Student: The target is a bacterial PAP2 family protein.

Target sequence: MPILLPLLLSLVQTQRPGSIYQVTPKIDIPVTITAALAVTLPYVFADHLITPRCPCNPAEVNSFDRGAIGNQNDFARQLSDLTAGMVTILPLAFDAFAVRDQNVFREDAAIFAQTLLVNGALATAAKFIVQRPLPRTYAGDPNLINKPGGYRSFYSGHTSLTFAALSAAAMTMRLRHGEKYWPWLVALGVGSSVAFERVADGRHFPSDVIVGAVMGTASGIVVPMLHVRSRRSEASLKAP

Starting binder: DFRSEALIVLLEMAKPQLKRAKRIIRKYFPEDSDDEIIRELRKILFEFNEEANEFFDELLEIVKKEN

Co-folded model of the target and the binder:
């Protein structure tokens, strides 16, 4: 016993200092600003960029997606909106309480924000290029059929945001605390519930939410992975 | 302190989400429902929402005092 405690304490002292991401302002600031503009500017000019074209024939929709036409569930819509709001807040709030070093938290927050903005930029670009009518627009919803918002079905922003946020949080947990499967189960469960809710209210087709899940998860993994600190940087942080 | 400033912003952003949750509970779990399960769920969900509100308000006060 007398030797074991000093040995264990020495092992604790060699643990990582908590920093897991390398942020490079010369690259990351322009990327983040560009993504923020790509998310926001198309919506400012939506009336010039999107031309409403329905009434449309529902038979034009493939058999996998067609069942969503006519779906309406306001509870599902409101629940998906609440979930989307919370997944942008809670992962960062948890990280702020969990990480004592403000520079480490600043790194985590910067990568989380960049992940969400890059994900949003990809979804926005797809929406404004494809201009797919919503299931509700195919059903003739008078609030959508003549509005730009009725033609942004491909692909689901709520679904992609939820998967991106929770996958990025899972990646931060994985990189800092080691492999845990439960954060990925939360991402899958919460993300799938949002996907279902968007289809249930006729806001997106099943194919829109599947692509949203894939693109969201990919963004949530890739953006953090591109910023993982090198082993040489880790060695410097451990050196006296 | 950036961490503390970020916490203030994040906790202030959470308040509108808790108000949205309360509106959802009020609309879809009506007090006058014929279904006892719905009335019990309303009670449980409202209590959780109020506890969450109090928790975020207390955290916000603590973080603002330290800042």
């Amino acid at each position: 016993m007398p030797i074991l405690l000093p040995l264990l304490l020495s092992l604790v002292q060699t643990q990582r200092p908590g920093s897991i991401y390398q942020v490079t302002p010369k690259i990351d600031i322009p990327v983040t600003i560009t993504a923020a503009l790509a998310v926001t500017l198309p919506y400012v000019f939506a009336d010039h960029l999107i031309t409403p074209r329905c009434p449309c024939n529902p038979a034009e929709v493939n058999s996998f997606d067609r069942g969503a036409i006519g779906n309406q569930n306001d509870f599902a819509r409101q629940l998906s909106d609440l979930t989307a709001g919370m997944v942008t807040i809670l992962p960062l709030a948890f990280d702020a309480f969990a990480v004592r070093d403000q520079n480490v938290f600043r790194e985590d927050a910067a990568i989380f924000a960049q992940t969400l903005l890059v994900n949003g930029a990809l979804a926005t670009a797809a929406k404004f290029i494809v201009q797919r009518p919503l299931p509700r627009t195919y059903a003739g919803d008078p609030n959508l059929i003549n509005k730009p918002g009725g033609y942004r079905s491909f692909y689901s922003g709520h679904t992609s945001l939820t998967f991106a946020a929770l996958s990025a949080a899972a990646m931060t947990m994985r990189l800092r605390h080691g492999e845990k499967y439960w954060p990925w189960l939360v991402a899958l469960g919460v993300g799938s519930s949002v996907a279902f809710e968007r289809v249930a209210d006729g806001r997106h087709f099943p194919s829109d939410v599947i692509v949203g899940a894939v693109m969201g998860t990919a963004s949530g993994i890739v953006v953090p992975m591109l910023h993982v600190r090198s082993r040489r940087s880790e060695a410097s942080l451990k050196a006296p | 302190d950036f961490r503390s400033e970020a916490l203030i912003v994040l906790l202030e952003m959470a308040k509108p989400q808790l108000k949205r949750a309360k509106r959802i509970i009020r609309k879809y779990f009506p007090e006058d429902s014929d279904d006892e399960i719905i009335r019990e769920l309303r009670k449980i969900l409202f209590e959780f929402n109020e506890e969450a509100n109090e928790f975020f308000d207390e955290l916000l006060e603590i973080v603002k005092k330290e800042n």

Tutor: Every structure and binding effect here is a computed prediction, not a measurement.

Student: With K27H and Y28W, would the binder hold the target more firmly?

Tutor: No, far less firmly, by prediction. The binder's K27 forms a salt bridge with target D74, while its Y28 hydrogen-bonds to D74 and the backbone of F75. The mutant has no reliable pose, perhaps because both the charge and the hydroxyl are gone. The starting design remains our baseline.

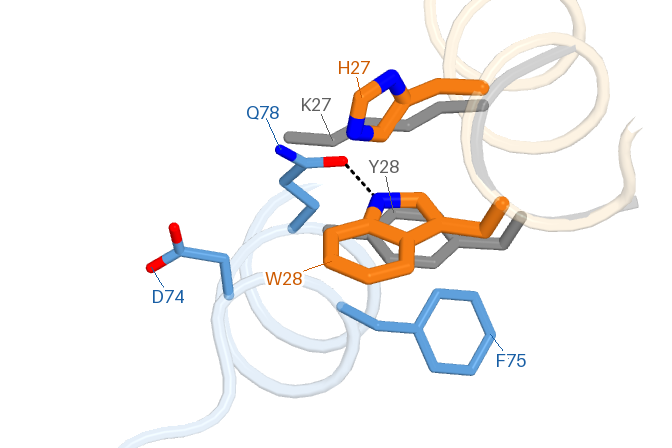
Y28W and K27H near target D74, F75 and Q78, with old side chains gray, new ones orange and target residues blue. The close-ups each come from a single predicted structure, whose polar contacts are dashed; only those that persist from model to model count as bonds in the text.

Student: What are F2Y, R3I, I24L and L59V likely to do to binding?

Tutor: Diminish it greatly, the prediction says. In the baseline, F2 rests on target F105 and R106, R3 hydrogen-bonds to the backbone of target A96, I24 meets target F75 and Q78, and L59 meets target F97. Isoleucine cannot make arginine's side-chain hydrogen bonds, but without a dependable mutant structure the cause stays open.

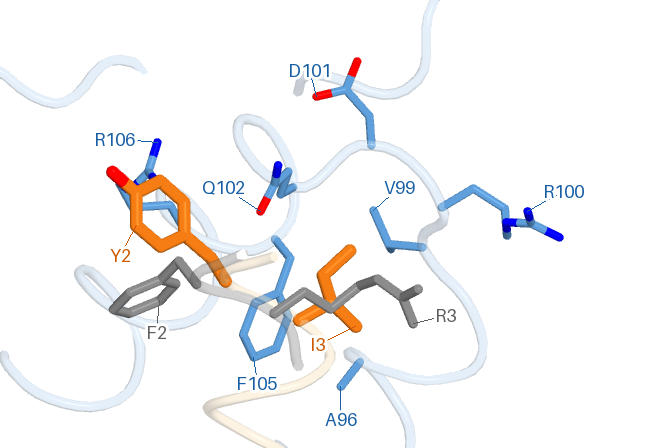
R3I and F2Y, overlaid on the baseline pose near target A96, Q102 and F105.

Student: Tell me whether M13V, A14M, A21D and I24S raise binding.

Tutor: They don't; predicted binding falls sharply, and the binder's placement becomes uncertain. Its M13, A21 and I24 normally lie against target I89, L82 and F75, respectively. Aspartate and serine probably suit that greasy surface poorly, since burying them costs their contact with water.

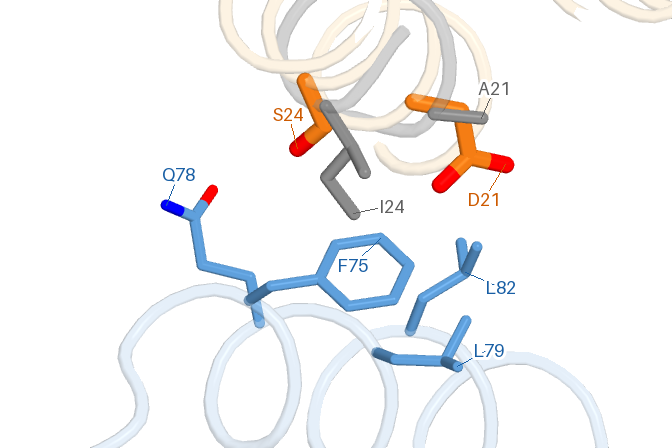
I24S and A21D, overlaid on the baseline pose near target F75, Q78 and L82.

Student: Would L11F, A14V, P16D and Y28H give a firmer hold?

Tutor: Yes, the modelled hold is firmer, and this becomes the baseline. Binder L11 has no stable contact, whereas F11 reaches target A93 and F97. V14 settles against target L90, where alanine only grazes I89. H28 still touches target D74 and F75 but hydrogen-bonds to Q78 instead, and binder position 16 stays off the interface. Broader hydrophobic coverage plausibly helps, though no mutation is tested alone.

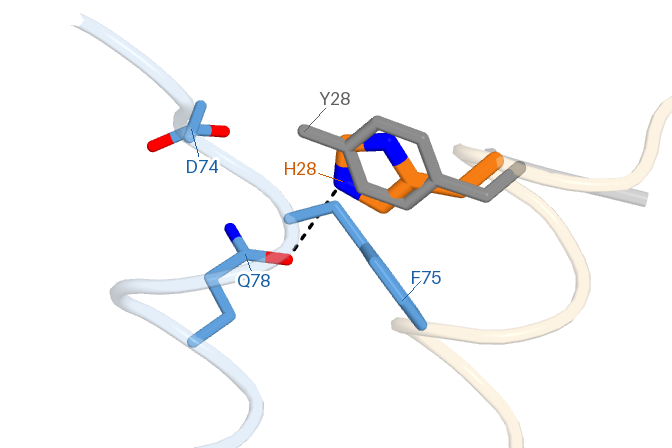
Y28H beside target D74, F75 and Q78.

Student: What should I expect from A6R and M13H?

Tutor: Much weaker predicted binding, with no trustworthy pose. Binder A6 sits against target F105, and M13 against target I89. Arginine may be too large for the first spot and histidine too polar for the second.

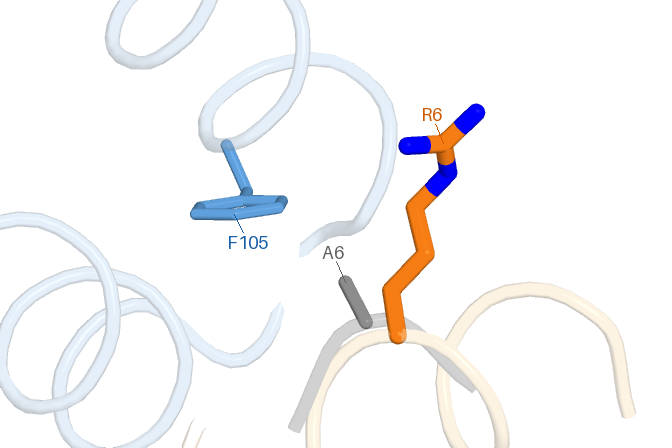
A6R, overlaid on the baseline pose beside target F105.

Student: Do Q17E, R20K, R26E and H28Y raise binding?

Tutor: They don't; computed binding is about flat, so the baseline stays. E17 keeps glutamine's contacts with target L82, M86 and I89. K20 loses arginine's salt bridge to target D81, Y28 hydrogen-bonds to target D74 and Q78, and binder position 26 remains unengaged. Gains and losses may cancel, or these positions may tolerate such swaps.

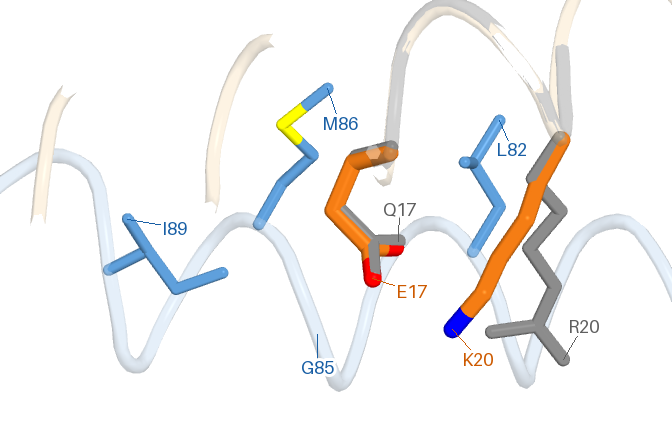
Q17E and R20K near target L82, M86 and I89, with the old binder overlaid on the new pose.

Student: With L7A and F48I, would the binder grip more tightly?

Tutor: Yes, it is predicted to, and both mutations join the baseline. A7 keeps leucine's contact with target A96 but gives up F97, and binder position 48 has no lasting contact either way. Elsewhere, binder V14 gains target M86 and binder F56 gains target L90. A smaller side chain may let the helices settle better, but an indirect effect of F48I is also possible.

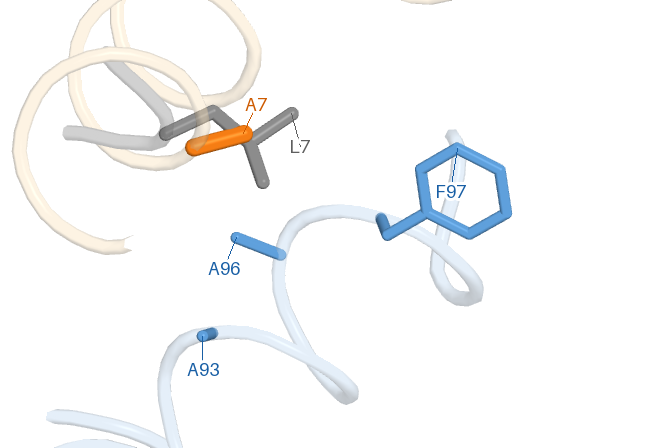
L7A beside target A93, A96 and F97.

Student: What are L18A and E66M likely to do?

Tutor: They're expected to weaken binding greatly. A18 loses leucine's contact with target M86, and M66 merely leans on target R100, where glutamate forms a salt bridge. Binder V14 and A21 also lose target M86 and L82, while the second helix picks up target L5 and L9, suggesting a shifted fit.

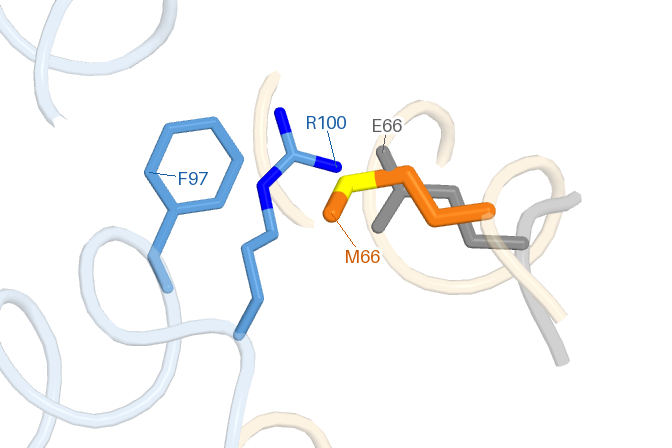
E66M near target F97 and R100, with the old binder overlaid on the new pose.

Student: Say whether L10A and F56I improve binding.

Tutor: They don't; they lower it in the prediction. Binder L10 covers target L92 and A93, but alanine reaches only A93. Binder F56 covers target L90 and F94, and isoleucine holds neither. The hydrogen bond from binder H28 to target Q78 also goes. The smaller side chains probably leave hydrophobic surface uncovered.

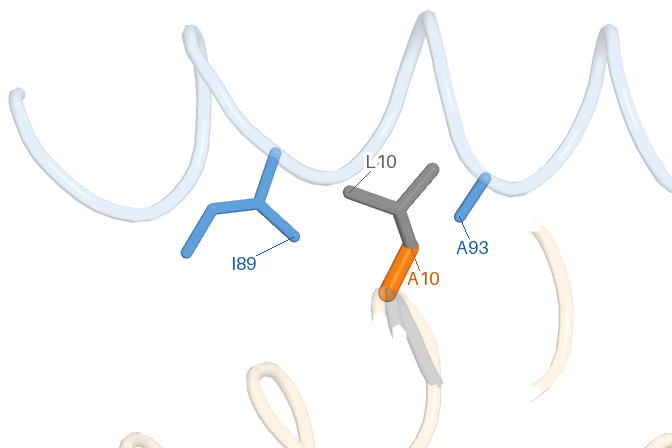
L10A near target I89 and A93, with the old binder overlaid on the new pose.

Student: Would R3L, A7H, I24L and F29M make the hold firmer?

Tutor: No, the predicted hold is far weaker, with no clear docking position. Leucine cannot reproduce binder R3's hydrogen bonds to the target backbone at A96 and R100, and histidine may crowd the spot where A7 meets target A96. Binder I24 and F29 both touch target F75, so that end may suffer too.

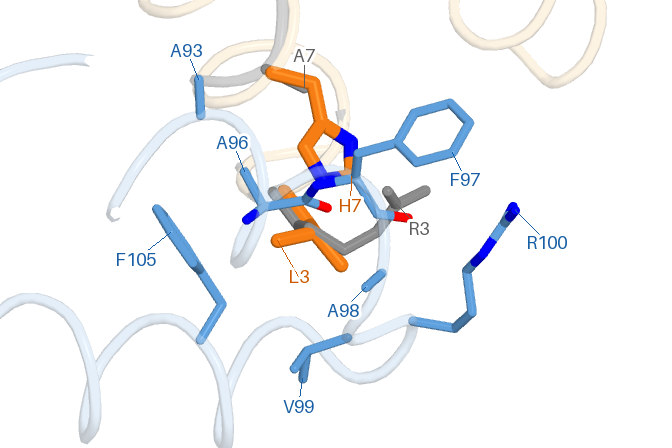
R3L and A7H, overlaid on the baseline pose near target A96, R100 and F105.

Student: How are D1S and V14A likely to affect binding?

Tutor: Hardly at all, by prediction, and the baseline stands. S1 rests against target Q102, which aspartate only brushes. A14 just skims target M86 and L90, where valine makes fuller contact, and binder F56 loses target F94. Valine thus seems dispensable here, unless the serine compensates.

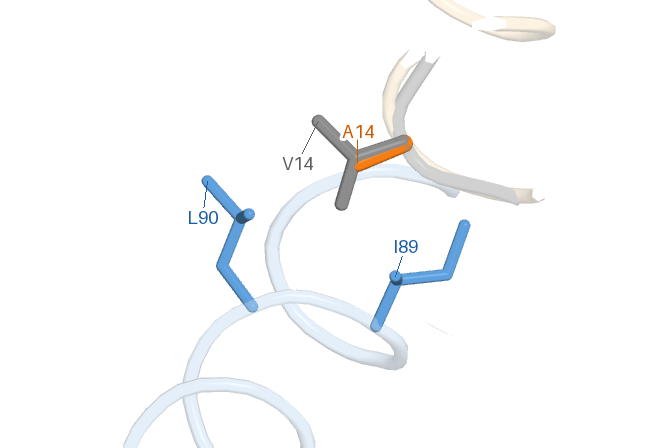
V14A near target I89 and L90, with the old binder overlaid on the new pose.

Student: Do H28V and E66S strengthen binding?

Tutor: They don't; computed binding drops steeply, and the complex cannot be reliably modelled. Valine cannot supply binder H28's hydrogen bond to target Q78, and serine lacks the charge that pairs binder E66 with target R100. Either loss could matter.

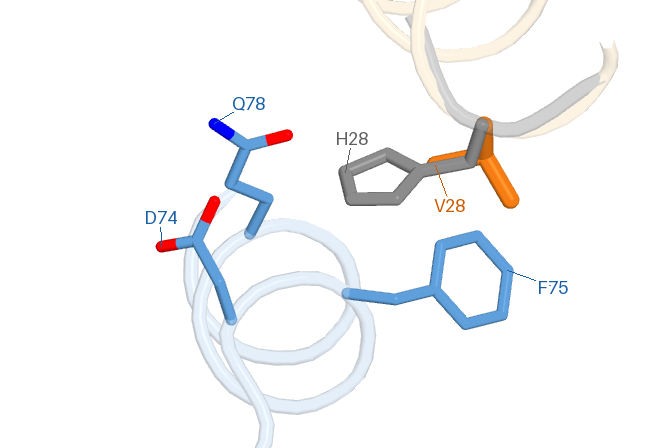
H28V, overlaid on the baseline pose near target D74, F75 and Q78.

Student: With L18N and F55A, would the binder hold on better?

Tutor: No, it is predicted to hold far less firmly, and no convincing pose emerges. In the baseline, L18 lies on target M86 and F55 on target F94. A polar amide and a lone methyl group are probably poor substitutes for those large hydrophobic side chains.

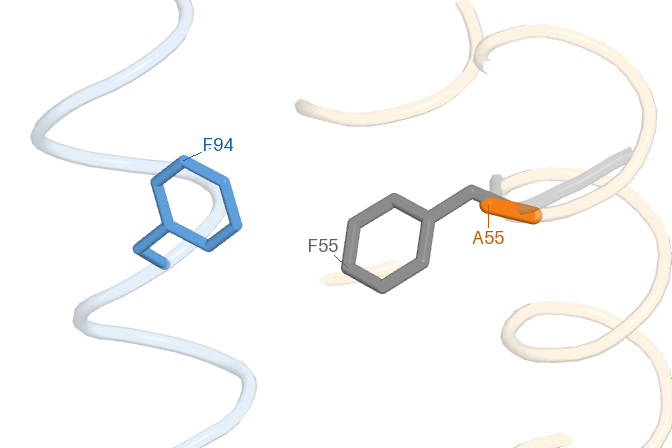
F55A, overlaid on the baseline pose beside target F94.

Student: What's the likely effect of F2H, R20Y, F56Y and I62T?

Tutor: A large fall in predicted binding. H2 loses phenylalanine's contact with target F105 and its backbone hydrogen bond to target Q102. Y56 leaves target L90 and F94, and T62 scarcely reaches target F97, where isoleucine rests. Y20 keeps arginine's contacts with target D81 and L82, so added polarity at the hydrophobic positions looks the likelier cause.

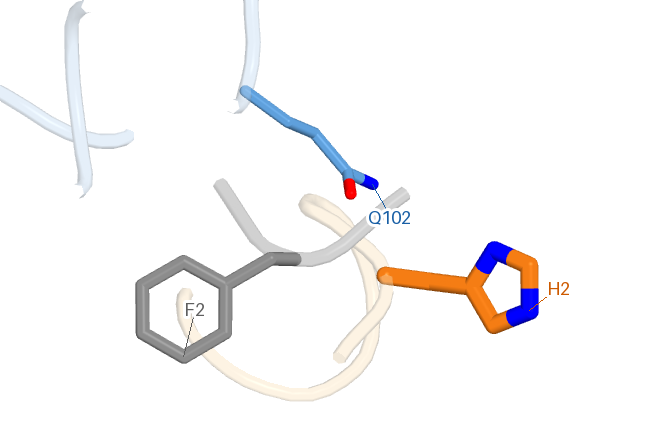
F2H near target Q102, with the old binder overlaid on the new pose.

Student: Tell me whether F2L, R3Y, A7L and F55Y raise binding.

Tutor: They don't; modelled binding goes down. L2 loses phenylalanine's hold on target F105 and R106 and only grazes Q102, and binder A6 also parts from F105. Y3 keeps arginine's hydrogen bonds to the target backbone, L7 regains target F97, and Y55 stays on target F94. That points toward position 2, without isolating it.

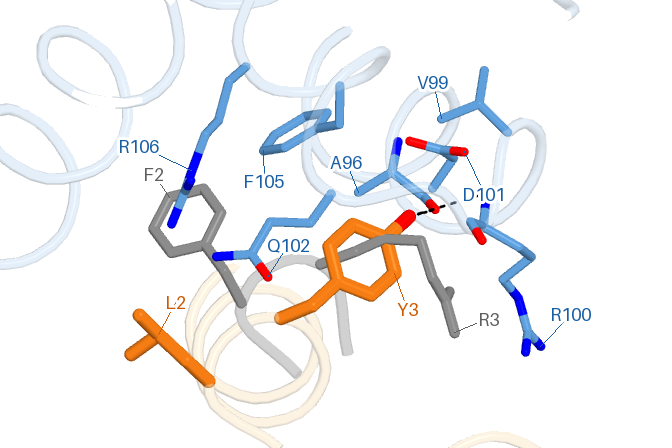
R3Y and F2L near target A96, R100, Q102 and F105, with the old binder overlaid on the new pose.

Student: Would D1N, F2Y, A6T and L10V tighten the grip?

Tutor: No, the predicted grip is far weaker. Y2 touches target Q102 but loses the backbone hydrogen bond, along with target F105 and R106. N1 loses aspartate's faint contact, and binder R3 comes away from target A96. T6 and V10 keep their predecessors' partners, so the trouble may be a loosened start to the first helix.

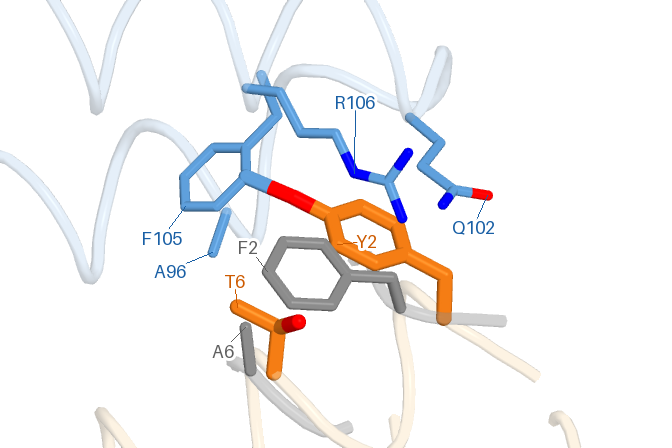
F2Y and A6T near target A96, Q102, F105 and R106, with the old binder overlaid on the new pose.

Student: Which design comes out best overall?

Tutor: The baseline from round seven, carrying L7A, L11F, A14V, P16D, Y28H and F48I. It is predicted to bind far better than the start, and its interface is modelled with confidence.

Final binder: DFRSEAAIVLFEMVKDQLKRAKRIIRKHFPEDSDDEIIRELRKILFEINEEANEFFDELLEIVKKEN

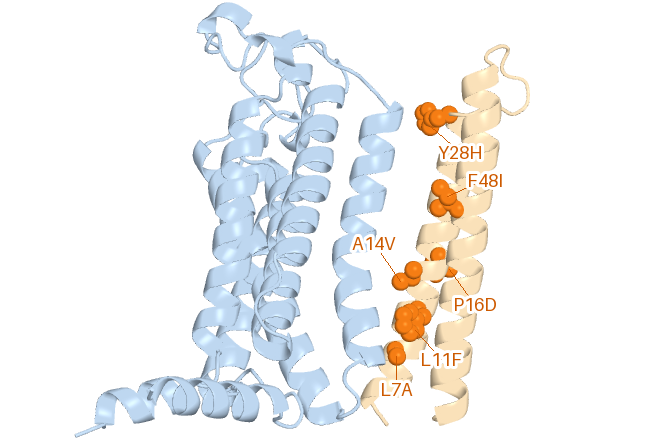
The final complex, with the target pale blue, the binder pale orange and side chains that differ from the start as orange spheres.

Student: So what does this target want from a binder?

Tutor: The predictions favor a long hydrophobic face with polar contacts near its ends, though the mutations come in groups, so each preference is an inference. On the binder's first helix, they favor phenylalanine at 2 against target F105, and a hydrogen-bond donor such as arginine at 3 for the target backbone. Small alanines suit 6 and 7, while L10, F11, M13 and L18 cover the target from M86 to F97. Binder A21 and I24 continue that face, and K27 with histidine or tyrosine at 28 meets target D74 and Q78. On the second helix, they favor phenylalanines at 55 and 56 against target F94, hydrophobic residues facing target F97, and glutamate at 66 for target R100.

The things to avoid are replacing binder F2, even with tyrosine, shrinking the large hydrophobic contacts, putting polar or charged groups on the greasy face, and removing the charges that pair with target D74 and R100.